# Designing a minibinder against a Methylococcus DUF411 protein

A cysteine near the start of a helix, with other cysteines close by, is the landmark of this site on the DUF411 domain-containing protein from Methylococcus. Around it lie methionines, charged side chains and a glycine-rich loop.

Target sequence: MRRTIFWGLALCVAYPLSAKEKPAPVEATVYRSPTCGCCKRWVEHIQASGFAVKDIVKDDMAAVKRELGVPENLASCHTAVIGGYRIEGHVPAADIRKLLDAKAPLLGLSVPGMPAGTPGMETGGRKDAYSVVGFGPGDSVQSVHDYAGD

Starting binder, a 92-residue helical design: GWRRFKRFIRRLFRRLKKYYKKKFKKYLKKKKKKNKKNKKKKIEKAELQAMFMSDMVNLLERLDKKYRLTKRHKRYFMRLVSRMWRYLARLA

This is the structural model for those sequences.
């Protein structure tokens, strides 16, 4: 009878100290068309990196991008809002984290188009070279990270 | 073998080219009616690319599951995907 009390006390001490003090994950609101399977893979990538994803299917992505101020020349397959930033296309989670940590004075980041080898576009073949592009008010644009291709 | 795979995939892509050419023209005609006052060509191109690339990635996965494709097979498939996208993108 006294052995059940001993086991219960050991378990209670171990679990509460390690688990409860993490902040809530940053929410990522992702807008995508109903037919974009590669967008789902990008969603999985940022979920694995610790973002809480709210996935919203939209029929008119052009309207979404216009309302959010995504430059037409930087448009990609899907558009997300993360920490108030616009994240356009298959942007690697690491670059999103750097943006958030720096509180960079940008409107957002874009990977224009759908380069092979970006997160969600790992096709098992050759990787394209691509840039993560920062964009801001007044049509400001800058490269923030260049990825080499194969 | 490898030559039979290439022949199979080339035949498939000839049919896909005809299908997507028609689908892109229909989409662009529909969007011109809606976006007559605003030229949003780059956003429309991005939507078409997302639809096409998503379909091609899904097709590659189905082919890989059915035929257990090698890396060489996947590389060849994706080369034809890139070539077809360059062709289709000119329609937009």
């Amino acid at each position: 009878m006294r052995r059940t009390i001993f086991w219960g006390l050991a378990l209670c001490v171990a679990y509460p100290l390690s688990a409860k003090e993490k902040p809530a994950p940053v929410e990522a609101t992702v807008y995508r068309s109903p037919t974009c399977g590669c967008c789902k893979r990008w969603v999985e990538h940022i979920q694995a990196s610790g973002f809480a994803v709210k996935d919203i299917v939209k029929d008119d992505m052009a309207a979404v991008k216009r309302e959010l101020g995504v430059p037409e020349n930087l448009a990609s397959c899907h558009t997300a809002v993360i920490g108030g930033y616009r994240i356009e296309g298959h942007v690697p989670a690491a670059d999103i984290r750097k943006l958030l940590d720096a509180k960079a004075p940008l409107l957002g980041l874009s990977v224009p188009g759908m380069p092979a080898g970006t997160p969600g576009m790992e096709t098992g073949g050759r990787k394209d070279a691509y840039s993560v592009v920062g964009f801001g008010p007044g049509d400001s644009v800058q490269s923030v990270h260049d990825y080499a291709g194969d | 073998g490898w030559r039979r795979f290439k022949r199979f995939i080339r035949r498939l892509f000839r049919r896909l080219k005809k299908y997507y050419k028609k689908k892109f023209k229909k989409y662009l005609k529909k969007k011109k009616k809606k976006n007559k006052k605003n030229k949003k060509k780059k956003i429309e191109k991005a939507e078409l690319q997302a639809m096409f690339m998503s379909d091609m990635v899904n097709l590659l996965e189905r082919l890989d599951k059915k035929y257990r494709l090698t890396k060489r097979h996947k590389r060849y498939f994706m080369r034809l995907v890139s070539r077809m996208w360059r062709y289709l993108a000119r329609l937009a």

All structures and binding outcomes here are computed, and none has been checked by experiment. Each mutant is built on the best design so far, called the reference, and compared with it. Mutations always refer to the binder.

## Helix 3 and the loop before helix 2

The first mutant is K74A, in helix 3, where the lysine only grazes target T123. It is predicted to loosen the binder's hold, so the starting design remains the reference. The alanine version has no reliable placement on the target, a loss that so faint a contact does not explain.

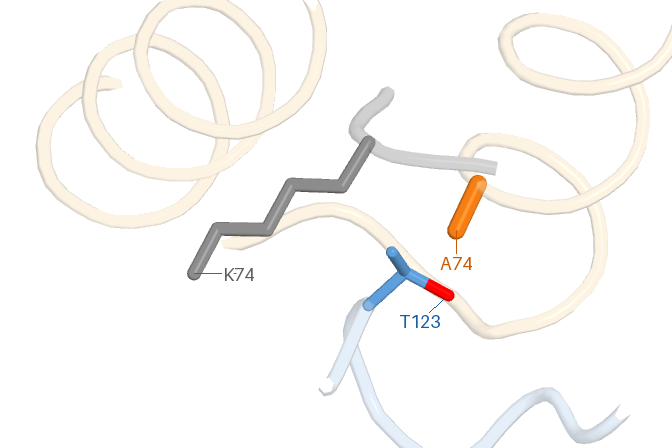
K74A near target T123, with the old side chain in gray, the new one in orange and target residues in blue. Only one of the repeated predictions is pictured each time, with dashes for its possible hydrogen bonds; the text counts only contacts that most of the models share.

K40N changes a lysine in the loop before helix 2 that brushes target R66 and E72. Predicted affinity rises, and this becomes the reference. The asparagine rests against target A62 and hydrogen bonds to R66. A short, neutral amide probably makes a better neighbor for arginine than another positive charge does.

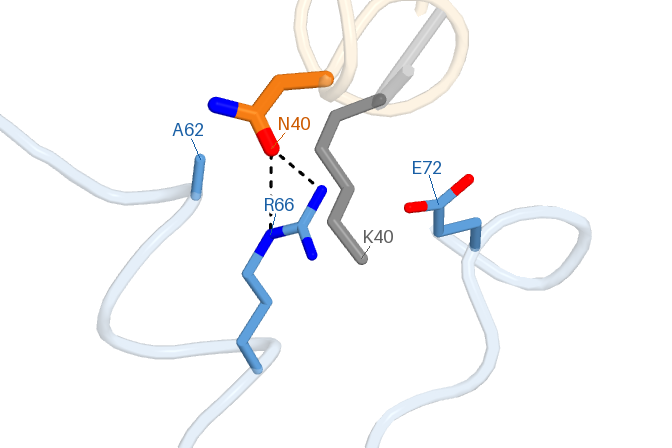
K40N with target A62, R66 and E72.

N40K+L80R swaps that asparagine back and replaces a helix 3 leucine with no lasting target contact. The computed effect on binding is unfavorable, and both are dropped. K40 again only skims target R66 and E72, R80 finds no partner, and binder M53 loses target M121. This fits a preference for asparagine at 40, although L80R may contribute.

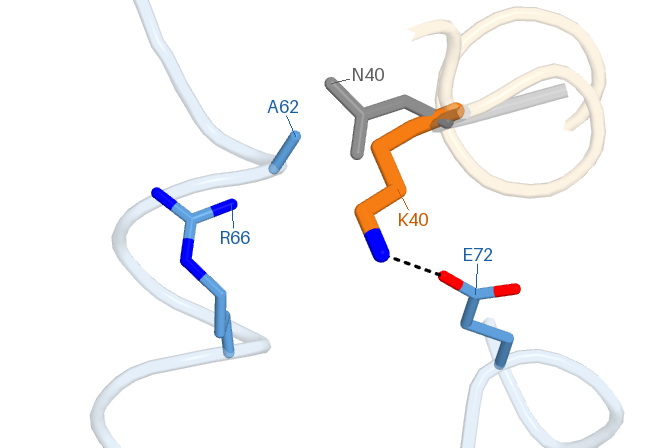
N40K with target A62, R66 and E72.

## Along the glycine-rich loop

L60M alters a helix 2 leucine that leans on target T123. The mutant is predicted to bind more weakly than the reference and is set aside. Methionine still reaches T123, but binder R75 loses touch with target R126. Since that also separates two positive charges, the contacts give no clear explanation.

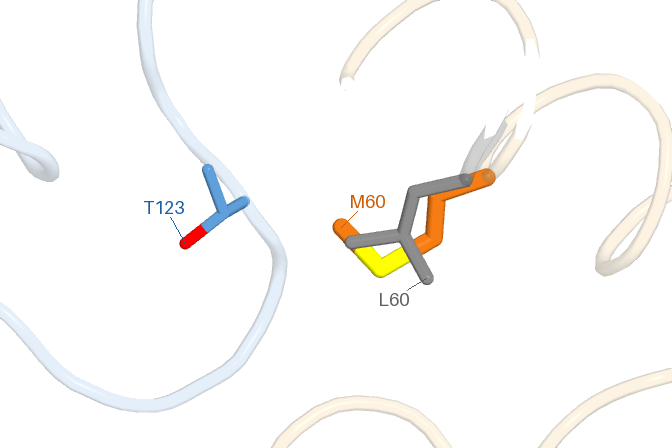
L60M beside target T123.

S82K replaces a helix 3 serine that makes no consistent contact. It is expected to improve binding and is carried forward. The lysine forms a salt bridge with target D128, so its length and charge likely recruit a partner that serine cannot reach.

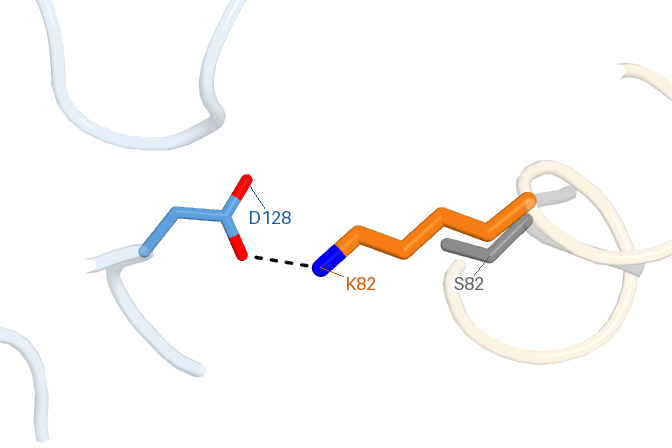
S82K and target D128.

## Helix 2 across the cysteines

A50G+V57M changes two helix 2 residues: the alanine sits against target C77, and the valine against target C38 and M121. This mutant is predicted to bind more strongly, and it becomes the reference. G50 lightly touches target C38, C77 and M114, M57 lies on target M121 and T123, and binder Q49 picks up target G113 and M114. Glycine may let the helix settle closer while methionine extends toward the loop, but their contributions cannot be separated.

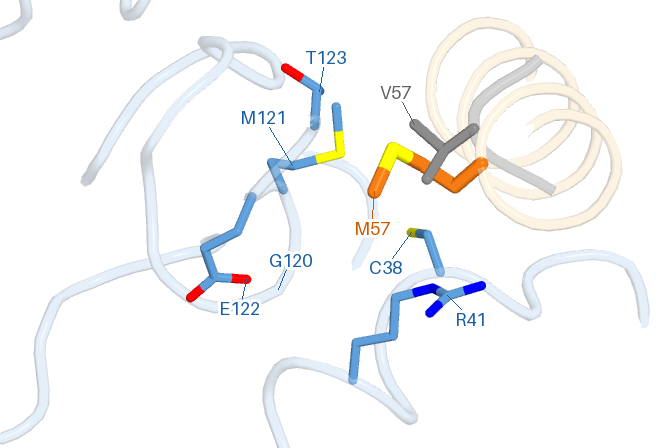
V57M among target C38, R41 and the G120 to T123 stretch.

E47D shortens a helix 2 glutamate that now just brushes target S33 and M61. The predicted hold is about unchanged, so E47 stays. Aspartate hydrogen bonds to target S33 and T35, perhaps gaining no more than it costs to pull these polar groups away from water.

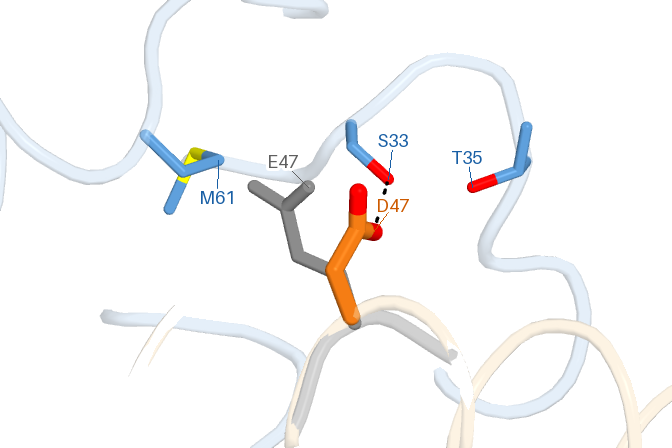
E47D with target S33, T35 and M61.

## Polar contacts and outlying positions

N58G+K74E removes a helix 2 asparagine that hydrogen bonds to target R41 and reverses the charge of the lysine now resting on target G124. Predicted affinity falls sharply, and neither is kept. G58 has no stable contact, E74 hardly meets G124, and binder L60 comes off target T123. The lost hydrogen bond, a floppier helix or the missing lysine could each be responsible.

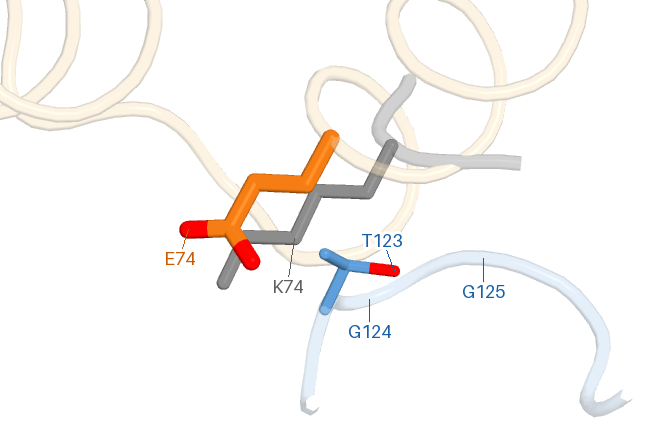
K74E beside target T123, G124 and G125.

E44L+M84T changes positions in helices 2 and 3 that make no sustained target contact. The computed effect is essentially nil, and the reference stands. Neither new side chain engages the target. Elsewhere, binder K31 hydrogen bonds to the backbone of target D59 and binder K71 meets target G125, without evident benefit.

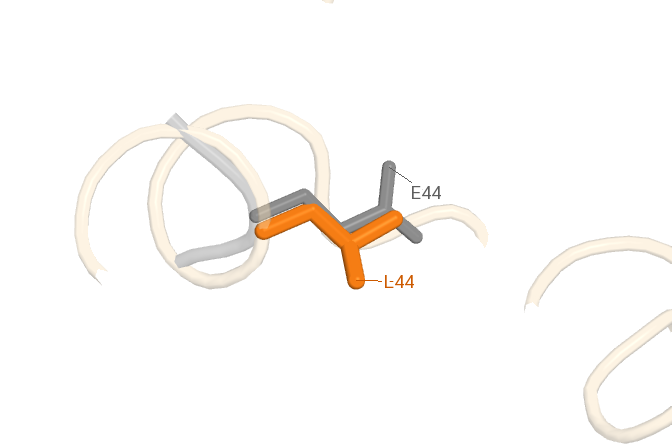
E44L, with no target residue close enough to draw.

E61T+K71E replaces the helix 2 glutamate that forms a salt bridge with target R41, along with a helix 3 lysine that grazes target G124. Weaker binding is expected, so the pair is discarded. T61 scarcely reaches R41, and E71 only skims target G124, G125 and R126. The lost salt bridge is a plausible cause, though it is not tested alone.

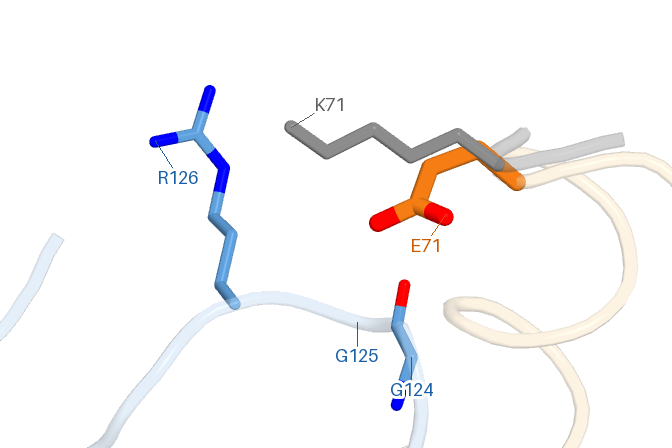
K71E near target G124, G125 and R126.

## The central face of helix 2

M53E+M57Y changes the methionine lying on target M114 and M121 and the one lying on target M121 and T123. This is expected to weaken binding greatly and is not adopted. E53 keeps only a faint touch on its former partners, and binder Q49 loses target G113. Y57 contacts target R41, E122 and T123 and hydrogen bonds to the E122 backbone. A charge facing greasy methionines probably costs a lot, but the bulky ring may also be a problem.

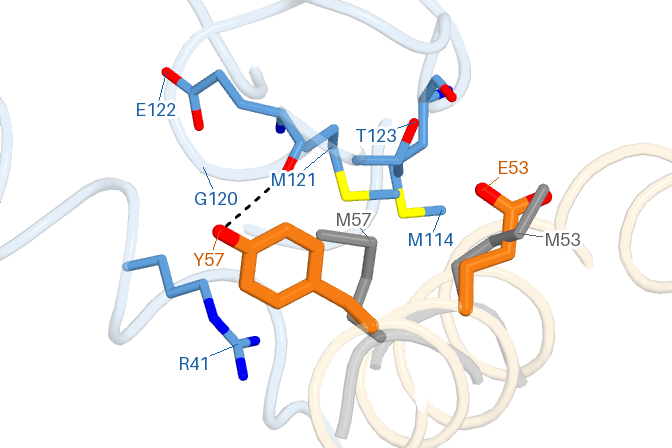
M53E+M57Y with target R41, M114 and G120 to T123.

E47S returns to the glutamate at the fringe of target S33 and M61. The prediction is that this mutant binds less strongly, so E47 is retained. Serine only brushes M61, and binder R75 leaves target R126. Given the aspartate result, the carboxylate may matter more than side-chain length.

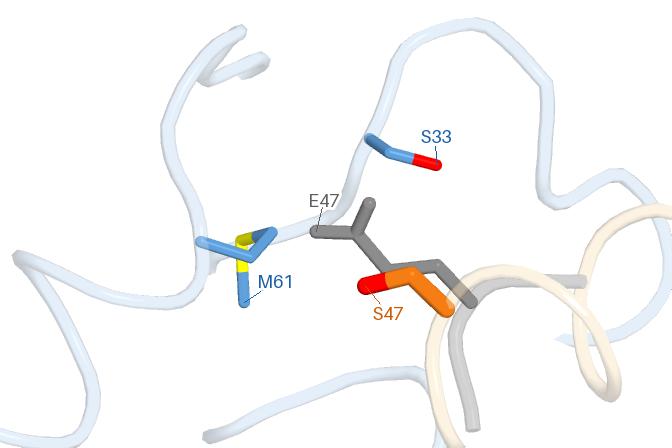
E47S with target S33 and M61.

E47V+M57I puts beta-branched residues in place of that glutamate and the methionine on target M121 and T123. The predicted hold is far looser, and the reference is unchanged. The binder shifts, leaving V47 on target N73 and I57 faintly touching target A62, K65 and S76. Binder N40, L60 and K74 lose target A62, T123 and G124, respectively. Either mutation could be upsetting the fit.

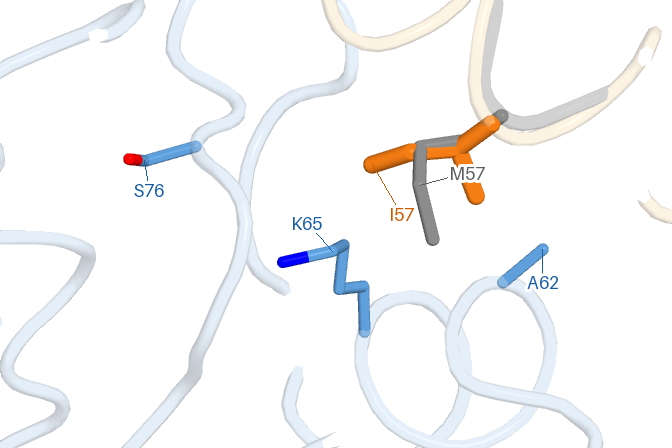
M57I near target A62, K65 and S76, with the old binder overlaid on the new pose.

## The flanks of the site

K39Y+M78T changes a loop lysine that grazes target E72 and a helix 3 methionine resting on target T123. Predicted affinity increases, making this the reference. Y39 has no regular partner, while T78 stays against T123 and adds a hydrogen bond to it. Binder N40 switches from target A62 and R66 to a hydrogen bond with E72, and binder E47 bonds to target S33. Pairing the threonines is an appealing explanation, but K39Y could act through the rearranged loop.

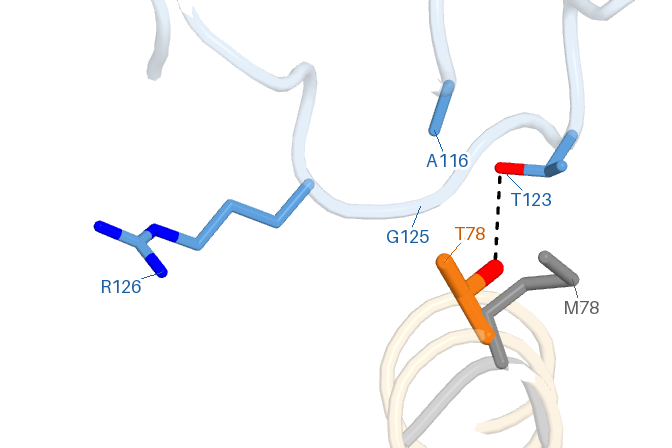
M78T with target A116, T123, G125 and R126.

A46S+R75V alters a helix 2 alanine nestled against target A75 and S76 and a helix 3 arginine lying on target G125. The computed effect is about neutral, and neither is carried forward. Both replacements keep those contacts, and S46 adds a hydrogen bond to the S76 backbone. Both may be tolerated, or their effects may cancel.

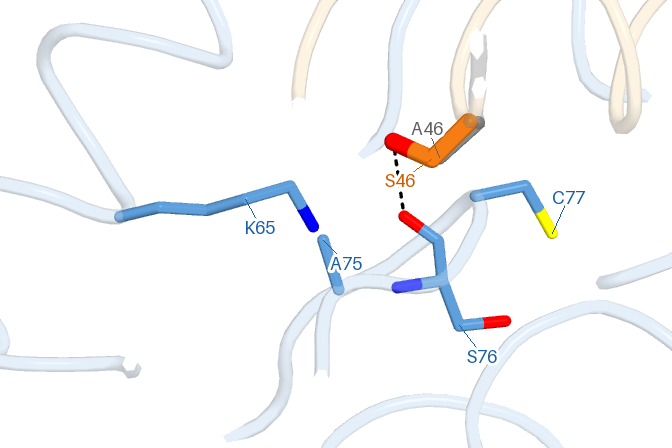
A46S with target K65, A75, S76 and C77.

## Beside the cysteines and the neighboring helix

G50I adds bulk where glycine lightly touches target C36, C38, C77 and M114. This mutant is predicted to bind far more weakly and is dropped. No dependable bound arrangement emerges, most likely because there is no room for isoleucine against the cysteines.

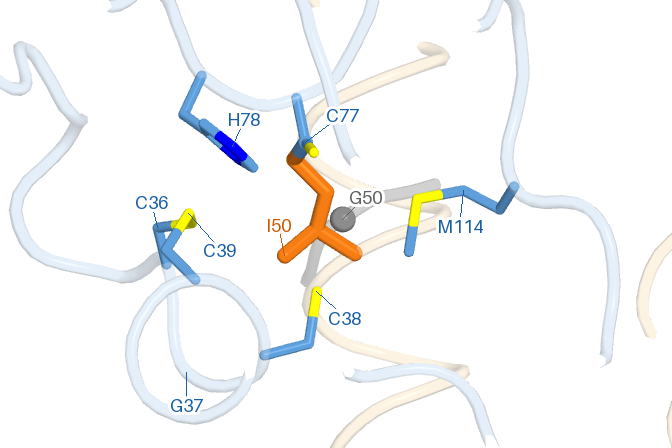
G50I among target C36 to C39, C77, H78 and M114.

I43V+M84T trims a helix 2 isoleucine that contacts target A62, K65 and E72, and again replaces the noncontacting M84. It is expected to leave binding about as is, so the reference stays. V43 keeps A62 and K65 but gives up E72, and T84 remains unengaged. That E72 contact appears dispensable.

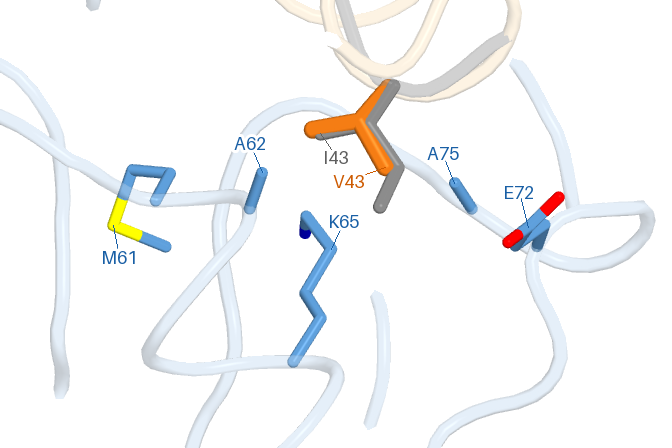
I43V with target M61, A62, K65, E72 and A75.

## The assembled interface

The best design carries K39Y+K40N+A50G+V57M+M78T+S82K. Its modelled interface is confident, and it is predicted to bind far better than the starting design.

Final sequence: GWRRFKRFIRRLFRRLKKYYKKKFKKYLKKKKKKNKKNYNKKIEKAELQGMFMSDMMNLLERLDKKYRLTKRHKRYFTRLVKRMWRYLARLA

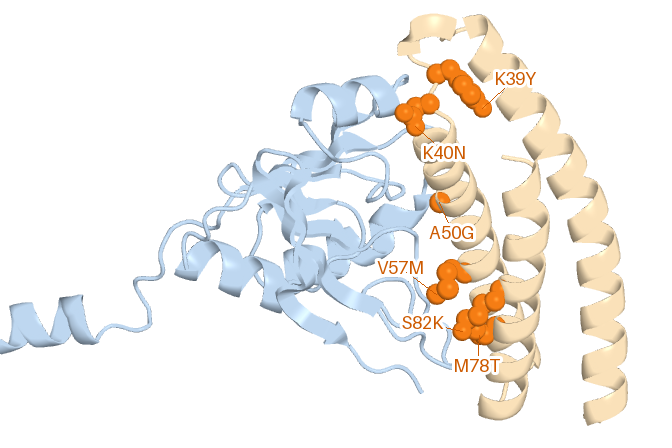
The final complex, with the target in pale blue, the binder in pale orange and side chains that differ from the start as orange spheres.

## What this target wants

The predictions favor helix 2 lying close across the target's cysteines, with a tiny residue at binder position 50. They also favor flexible, nonpolar side chains at 53 and 57 against target M114, M121 and T123, and leucine at 60. The evidence for G50, M53 and M57 themselves comes from paired mutations.

Around that core, the favored binder has asparagine at 40, an acid at 47, and N58 and E61 facing target R41. On helix 3, it keeps K74, places threonine at 78 against target T123, and uses lysine at 82 to reach target D128. K40N and S82K are the predicted gains that can be traced to single mutations. Positions 43, 44, 46, 75 and 84 look tolerant of the replacements tried.

The predictions argue against bulk at 50, alanine at 74, serine at 47 and methionine at 60. Less certainly, because the changes come in pairs, they discourage a charge at 53, tyrosine or isoleucine at 57, and stripping target R41 of its partners.